# Reading a nanobody interface on a lipocalin-like protein

A tyrosine on one strand of the target offers a binder two kinds of contact: a ring to rest against and a backbone to hydrogen-bond with. The target is a lipocalin-like domain-containing protein from Flavobacteriales, and the binder is a 112-residue nanobody. All structures and binding effects here come from computation, not measurement.

Target sequence: MKKILMMSLGVFALMSCSNDDENENAVSIVGTWKESKIVIYNGTNNAVLDTELPDDCDKKNTYEFTSNGILNSKIFYTKSDGICEEDGFFSESYTYDPATKKITVAGTTTDVIQLTQNELQIVYDVNDENGDGVDDQVVMFMYR

Starting nanobody: EVQLVESGGGLVQAGGSLRLSCVASGIISSFNRTAWYRQPPGNERDWVATIQGFLPSYADSVKGRFTVSRDNAKNTLYLQMNSLEPEDTATYYCWDSKRQIWGQGTLVTVSS

Computed backbone of the complex, before any changes:
Amino acid sequence: MKKILMMSLGVFALMSCSNDDENENAVSIVGTWKESKIVIYNGTNNAVLDTELPDDCDKKNTYEFTSNGILNSKIFYTKSDGICEEDGFFSESYTYDPATKKITVAGTTTDVIQLTQNELQIVYDVNDENGDGVDDQVVMFMYR
Amino acid sequence: EVQLVESGGGLVQAGGSLRLSCVASGIISSFNRTAWYRQPPGNERDWVATIQGFLPSYADSVKGRFTVSRDNAKNTLYLQMNSLEPEDTATYYCWDSKRQIWGQGTLVTVSS
């Protein structure tokens, strides 16, 4: 039983399941995302150091990844008088490599921790947030 | 009290490069939006570049020539300016959106 018979017996059952799983797992970064939270992970042991929620102004921010490789960001800031005003609309090129989970925006590369149909986690920054001399990971969680 | 101090300006010939620095006297957190603006002689202050975490953004006039970056350990924002043109002549200011403060500026003069 060479290549053909082994394939026909095992592959037939697996092919049915694999096709459905592959279609269900085909996840694209394309779409409009909003911040749900930022989580800071200890660089030494990966424990959660802090979780920060967006304020009302940050909740207005949107991050749109287009199918033609453009990241459109609409960003708001709180003025000194407390009014939330649009800071700007920014368009930059991006690439995402699902094999390596690397995203590059305007020449700057970072890691995608997780991408599902409804959640995107990107390493937003690397900084020694707790002062222990080891850089911590600052991860932005986004939803659509 | 937090202060922003820009440096690295000077006279440079067209086609040259400069790297500007903006040092904060306090901690700049990774959630803070920081930016470079410039004011050409006799003109209004124009946005140049912004960085928030890993997300840089650039004005169309500088895309591909300027790079904004941040060194959190040194509490410093950078602007690498390449392929400078006489139209880039301006006083360059850094801006901290959280504290809504400006630095005092550093002059860049690009000669033809």

Numbering runs sequentially along each chain, without an antibody scheme. Every mutation is made in the nanobody, and each mutant is compared with the parent, the best design so far. Only a mutant that improves on the parent replaces it.

## Glutamine 52 to alanine, glycine 53 to tryptophan

In CDR2, Gln52 rests against and hydrogen-bonds to target Tyr124, which Gly53 only grazes. What do these mutations do to complex formation?

Result: Complex formation is predicted to be strongly disfavoured. No reliable pose emerges. A lost hydrogen bond or crowding by tryptophan could be responsible.

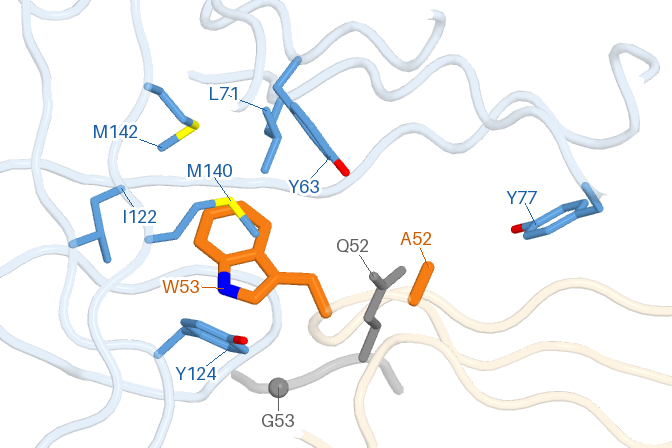
Glutamine 52 to alanine and glycine 53 to tryptophan, with old side chains gray, new ones orange and target residues, including Tyr63 and Tyr124, blue. In every panel, a dashed line is a polar contact in that particular model; the discussion ignores those that don't recur across predictions.

## Phenylalanine 54 to valine, serine 57 to asparagine

CDR2's Phe54 lies against target Val105, Thr110, Ile122 and Tyr124, sharing a backbone hydrogen bond with the last. Nearby Ser57 touches target Phe90. Are these mutations likely to hurt the interaction?

Result: Yes, they are predicted to hurt it badly. The binder's placement is uncertain, and neither mutation can be blamed alone.

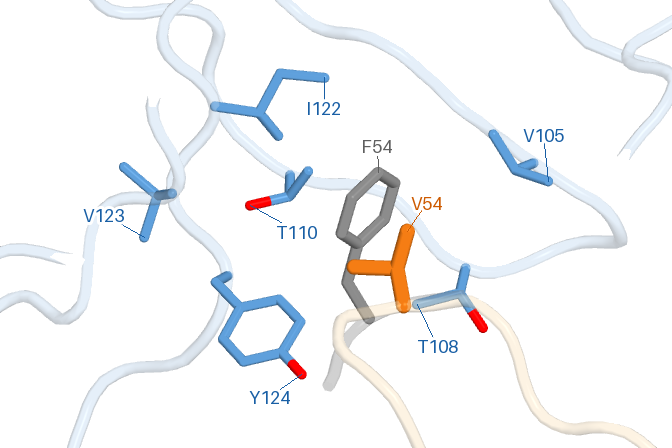
Phenylalanine 54 to valine, beside target Val105, Ile122 and Tyr124.

## Proline 56 to alanine, arginine 99 to asparagine

Pro56 in CDR2 contacts target Val105 and Thr108, while Arg99 in CDR3 has no lasting partner. Does this pair reduce affinity?

Result: Yes, predicted affinity falls. The model settles on no dependable pose. Proline's rigid ring may help shape the loop, although either mutation could matter.

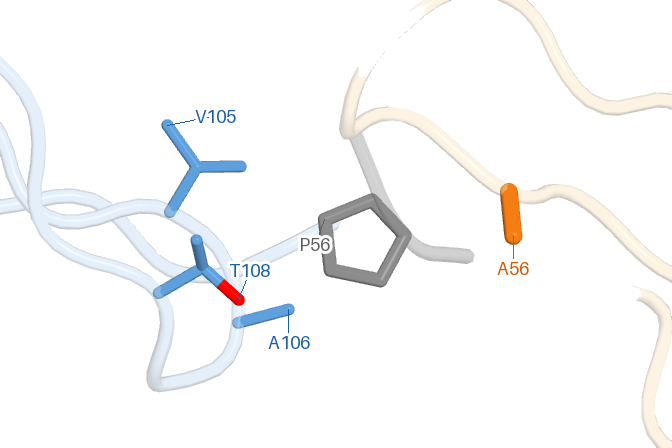
Proline 56 to alanine, near target Val105, Ala106 and Thr108.

## Phenylalanine 31 to glycine, phenylalanine 54 to valine

Phe31 in CDR1 touches target Ile38, Ile40 and Glu52, and Phe54 covers the patch around target Ile122. Is the binder improved by removing both rings?

Result: It appears not; predicted binding worsens. Both new residues hydrogen-bond to target Tyr124 through their backbones. Val54 touches target Thr108, Thr110 and Tyr124 but misses Val105 and Ile122, so reduced hydrophobic burial may contribute.

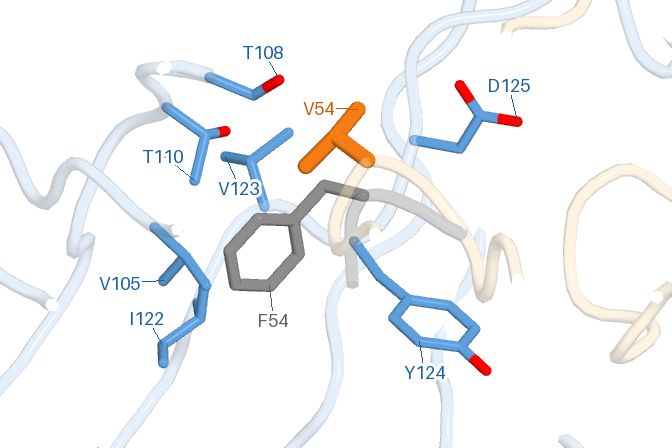
Phenylalanine 54 to valine, with target Thr108, Thr110 and Tyr124.

## Phenylalanine 54 to glutamate

The Phe54 ring sits against target Val105, Thr110, Ile122 and Tyr124. How does an acid here affect complex formation?

Result: Complex formation is predicted to be heavily disfavoured. No trustworthy pose remains, plausibly because burying a charge among mostly nonpolar groups is costly.

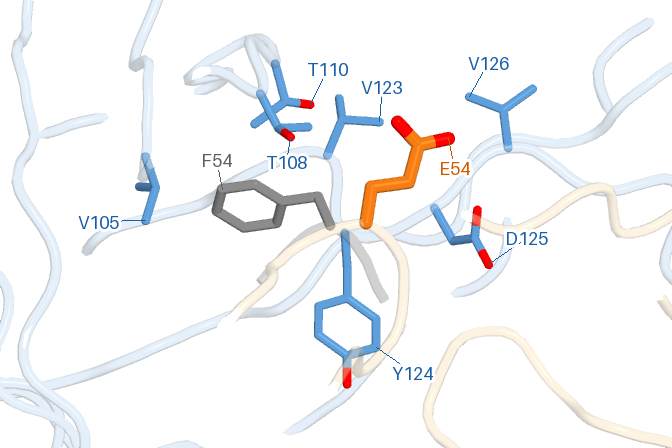
Phenylalanine 54 to glutamate, laid onto the parent's pose near target Val105, Thr110 and Tyr124.

## Phenylalanine 54 to asparagine

A neutral amide now replaces the ring on that same target patch. Would you expect this to hurt the interaction?

Result: Yes, severe harm is predicted. Again the binder cannot be placed reliably. Charge alone seems not to be the issue: the patch probably prefers a large hydrophobic side chain.

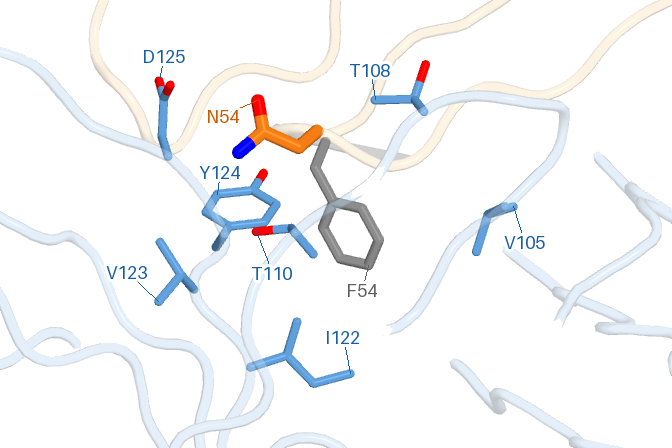
Phenylalanine 54 to asparagine, among target Val105, Ile122 and Tyr124.

## Glutamine 100 to leucine

Gln100 in CDR3 hydrogen-bonds to the target backbone at Thr78 and Ser80 and lies against Lys79 and Ser80. Does leucine reduce affinity?

Result: Yes, it reduces predicted affinity. Leu100, whose side chain cannot hydrogen-bond, finds no stable contact. The binder shifts, and its Arg33 loses a salt bridge to target Asp87, suggesting that the amide helps anchor the pose.

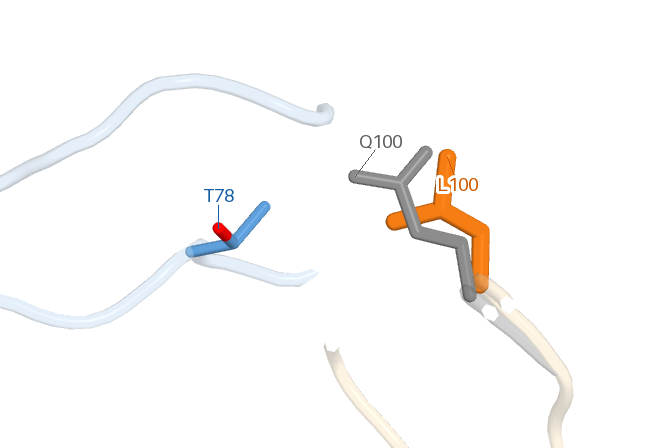
Glutamine 100 to leucine near target Thr78, with the parent laid onto the new pose.

## Serine 57 to alanine, serine 97 to asparagine

Ser57 touches target Phe90, while Ser97 in CDR3 makes no consistent contact. Is the binder improved by these mutations?

Result: It appears so; predicted binding improves, and this mutant becomes the parent. Ala57 contacts target Phe90 and Glu92, and Asn97 reaches target Tyr77. A methyl group may suit the aromatic neighbour, and asparagine adds reach, but their contributions cannot be separated.

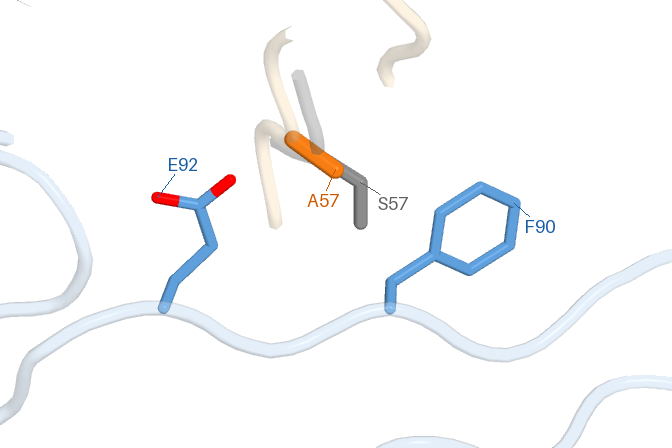
Serine 57 to alanine, beside target Phe90 and Glu92.

## Leucine 55 to valine

Leu55 in CDR2 nestles against target Tyr63 and Val105. What does shortening it do to complex formation?

Result: Complex formation is predicted to be strongly disfavoured. Val55 touches target Tyr63 and Leu71 in a shifted pose that loses the backbone bond between binder Phe54 and target Tyr124. Leucine's length may keep the loop aligned.

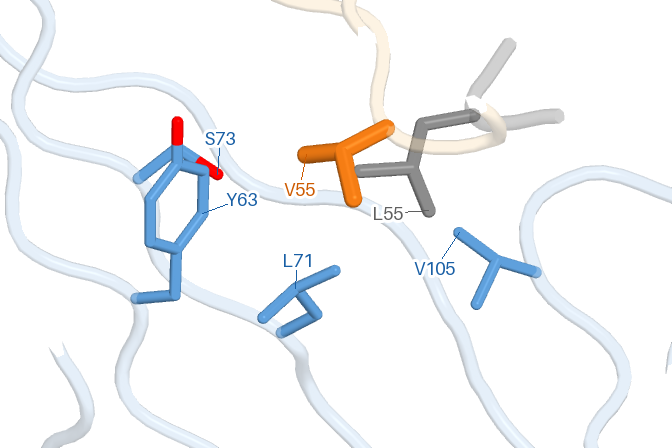
Leucine 55 to valine, with target Tyr63, Leu71 and Val105.

## Threonine 50 to tryptophan, glutamine 52 to tryptophan

In this parent's CDR2, Thr50 has no regular partner, and Gln52 only brushes target Tyr63, Ile75 and Tyr124. Are two tryptophans likely to hurt the interaction?

Result: Yes, they are expected to hurt it. Trp50 reaches target Ile75, and Trp52 meets target Tyr63, Tyr124, Met140 and Met142. However, the binder moves, and its Arg33 trades target Asp87 for Glu35 and Asp58. The added bulk may displace more useful contacts than it creates.

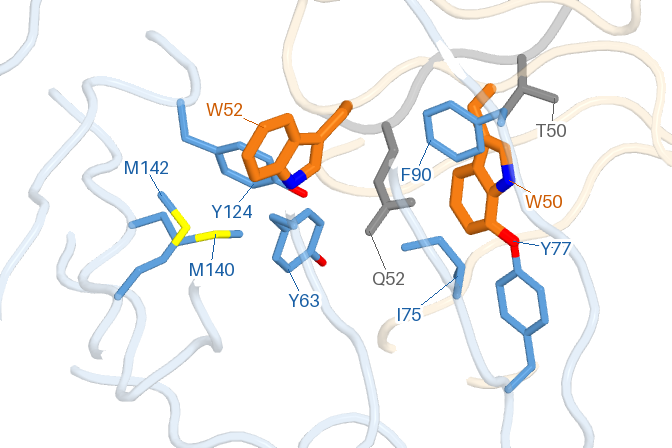
Threonine 50 to tryptophan and glutamine 52 to tryptophan, near target Tyr63, Ile75 and Tyr124.

## Proline 56 to glutamate

Pro56 rests on target Thr108. Does glutamate reduce affinity?

Result: Yes, computed affinity drops. Glu56 touches target Phe90 instead, and the altered pose lacks binder Phe54's backbone bond to target Tyr124. This fits a loop-shaping role for proline.

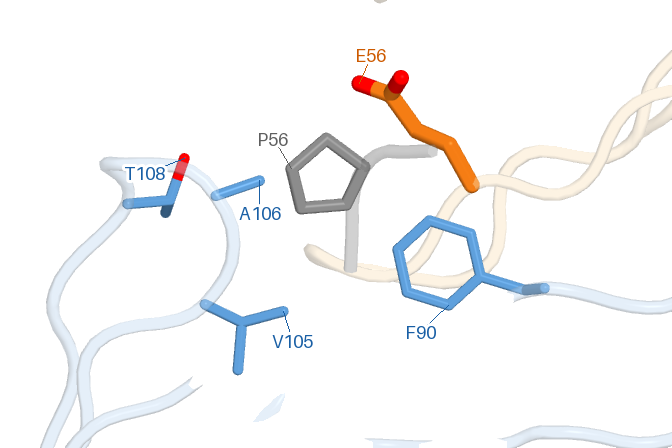
Proline 56 to glutamate, with target Phe90, Val105 and Thr108.

## Arginine 33 to tyrosine, alanine 57 to lysine

Arg33 in CDR1 touches target Ile75, hydrogen-bonds to the Phe76 backbone and forms a salt bridge with Asp87. Binder Ala57 contacts target Phe90 and Glu92. Is the binder improved by this pair?

Result: It appears not; predicted binding worsens greatly. No convincing pose is found. Tyrosine cannot keep the salt bridge, and lysine may crowd its neighbours.

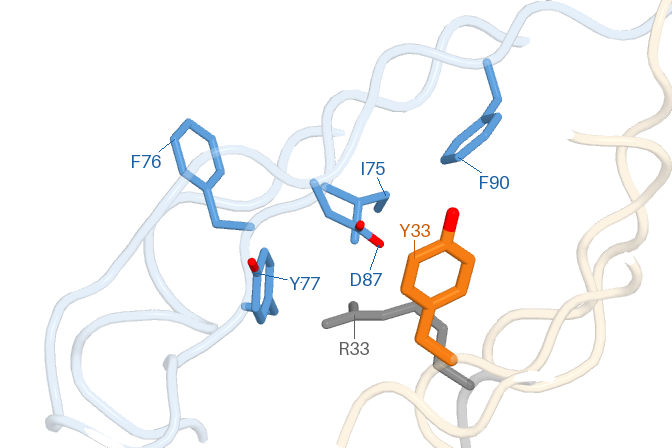
Arginine 33 to tyrosine, laid onto the parent's pose near target Ile75, Phe76 and Asp87.

## Tyrosine 58 to methionine

Tyr58 in CDR2 leans on target Ala106, and its backbone hydrogen-bonds to target Glu92. How does methionine affect complex formation?

Result: Complex formation is predicted to be much less favourable. Met58 merely skims target Phe89, and the shifted binder loses the salt bridge from its Lys63 to target Glu92. The rigid ring may brace this edge better than a flexible chain.

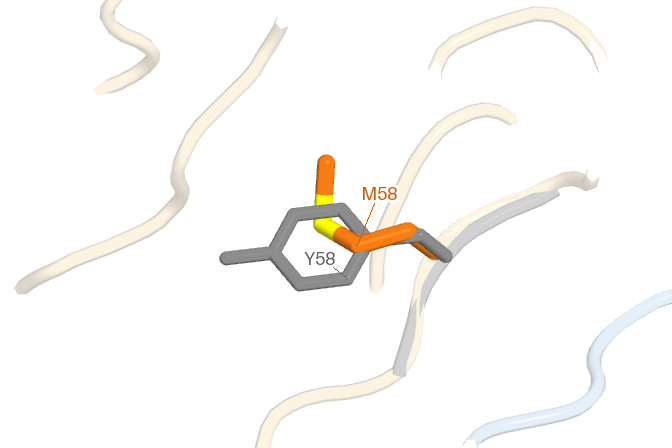
Tyrosine 58 to methionine, with the parent laid onto the new pose and no target residue close enough to draw.

## Alanine 57 to lysine

Ala57 sits against target Phe90 and Glu92. Is lysine alone likely to hurt the interaction?

Result: Yes, it is predicted to hurt it severely, even with binder Arg33 intact. No reliable pose emerges. Despite the nearby acid, there is probably too little room for a long side chain.

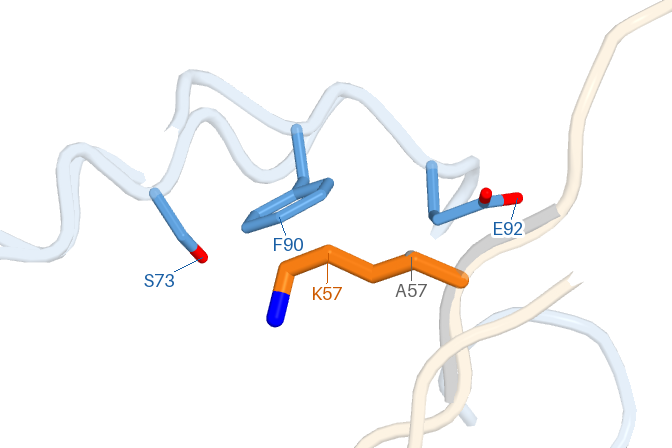
Alanine 57 to lysine, laid onto the parent's pose beside target Ser73, Phe90 and Glu92.

## Phenylalanine 54 to tryptophan

Phe54 still contacts target Val105, Thr110, Ile122 and Tyr124. Does a larger ring reduce affinity?

Result: No, it raises predicted affinity, and the mutation joins the parent. Trp54 keeps those contacts and the backbone bond while adding target Ile103 and Thr108. The indole probably fills the hydrophobic patch more completely.

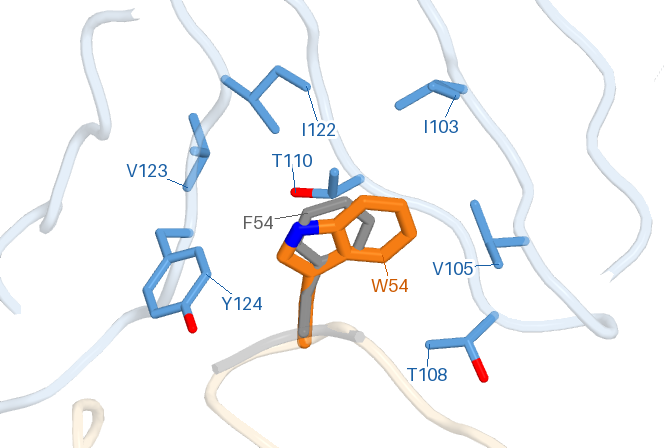
Phenylalanine 54 to tryptophan, among target Ile103, Thr108, Ile122 and Tyr124.

## Phenylalanine 31 to arginine, proline 56 to threonine

Phe31 now touches target Ile38, Glu52, Tyr124 and Val138, while binder Pro56 meets target Thr108. Is the binder improved by these mutations?

Result: It appears not; predicted binding worsens sharply. In a shifted pose, Arg31 contacts only target Ile38 and Thr56 has no steady partner. Binder Trp54, Leu55 and Ala57 all lose contacts, suggesting that CDR2 is unseated.

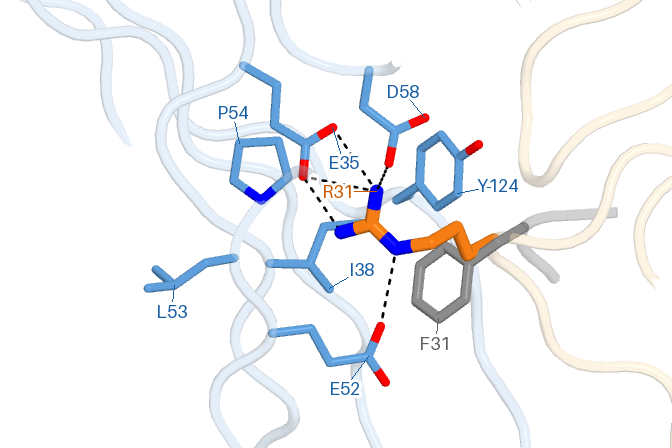
Phenylalanine 31 to arginine, near target Glu35, Ile38, Glu52 and Asp58.

## Phenylalanine 31 to arginine

Here only Phe31 changes, at its seat against target Ile38, Glu52, Tyr124 and Val138. What happens to complex formation?

Result: Complex formation is predicted to be favoured, and the mutation is kept. Arg31 still touches target Ile38 and forms salt bridges with Glu35, Glu52 and Asp58. These apparently outweigh a lost bridge between binder Arg70 and target Asp125. The comparison points to proline 56 to threonine as the damaging half of the previous pair.

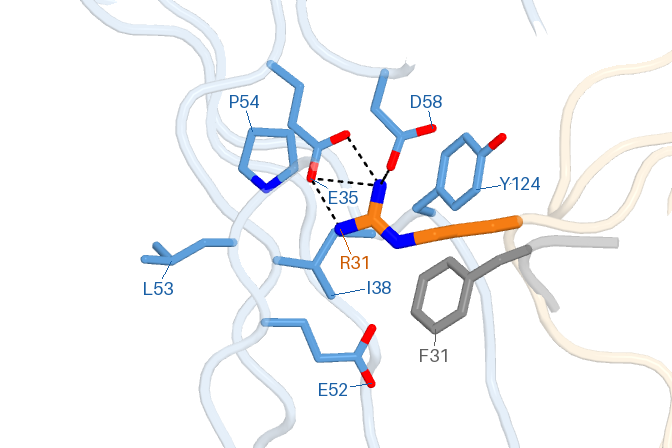
Phenylalanine 31 to arginine, with target Glu35, Ile38, Glu52 and Asp58.

## What this target wants

The best design, predicted to bind far better than the start, combines phenylalanine 31 to arginine, phenylalanine 54 to tryptophan, serine 57 to alanine and serine 97 to asparagine.

Final sequence: EVQLVESGGGLVQAGGSLRLSCVASGIISSRNRTAWYRQPPGNERDWVATIQGWLPAYADSVKGRFTVSRDNAKNTLYLQMNSLEPEDTATYYCWDNKRQIWGQGTLVTVSS

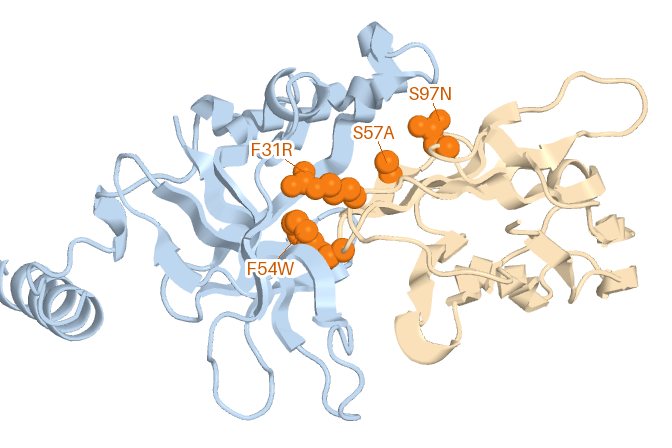
The whole final complex, with the target pale blue, the binder pale orange and side chains that differ from the start as orange spheres.

The predictions favour an interface built around CDR2. Binder position 54 does best with a large aromatic side chain on the patch around target Val105 and Ile122, its backbone bonded to target Tyr124. Beside it, the preferred binder residues are leucine at 55, proline at 56, a small side chain at 57 against target Phe90, and tyrosine at 58.

Around this core, the predictions favour matched charges and hydrogen bonds: binder Arg31 facing the target's acidic cluster, binder Arg33 and Asn97 meeting target Asp87, and glutamine over leucine at binder position 100. Neither Arg33 nor Asn97 is tested alone. In the binder, the predictions disfavour small or polar residues at 54, lysine at 57, paired tryptophans at 50 and 52, and new contacts gained at the cost of moving CDR2 out of place.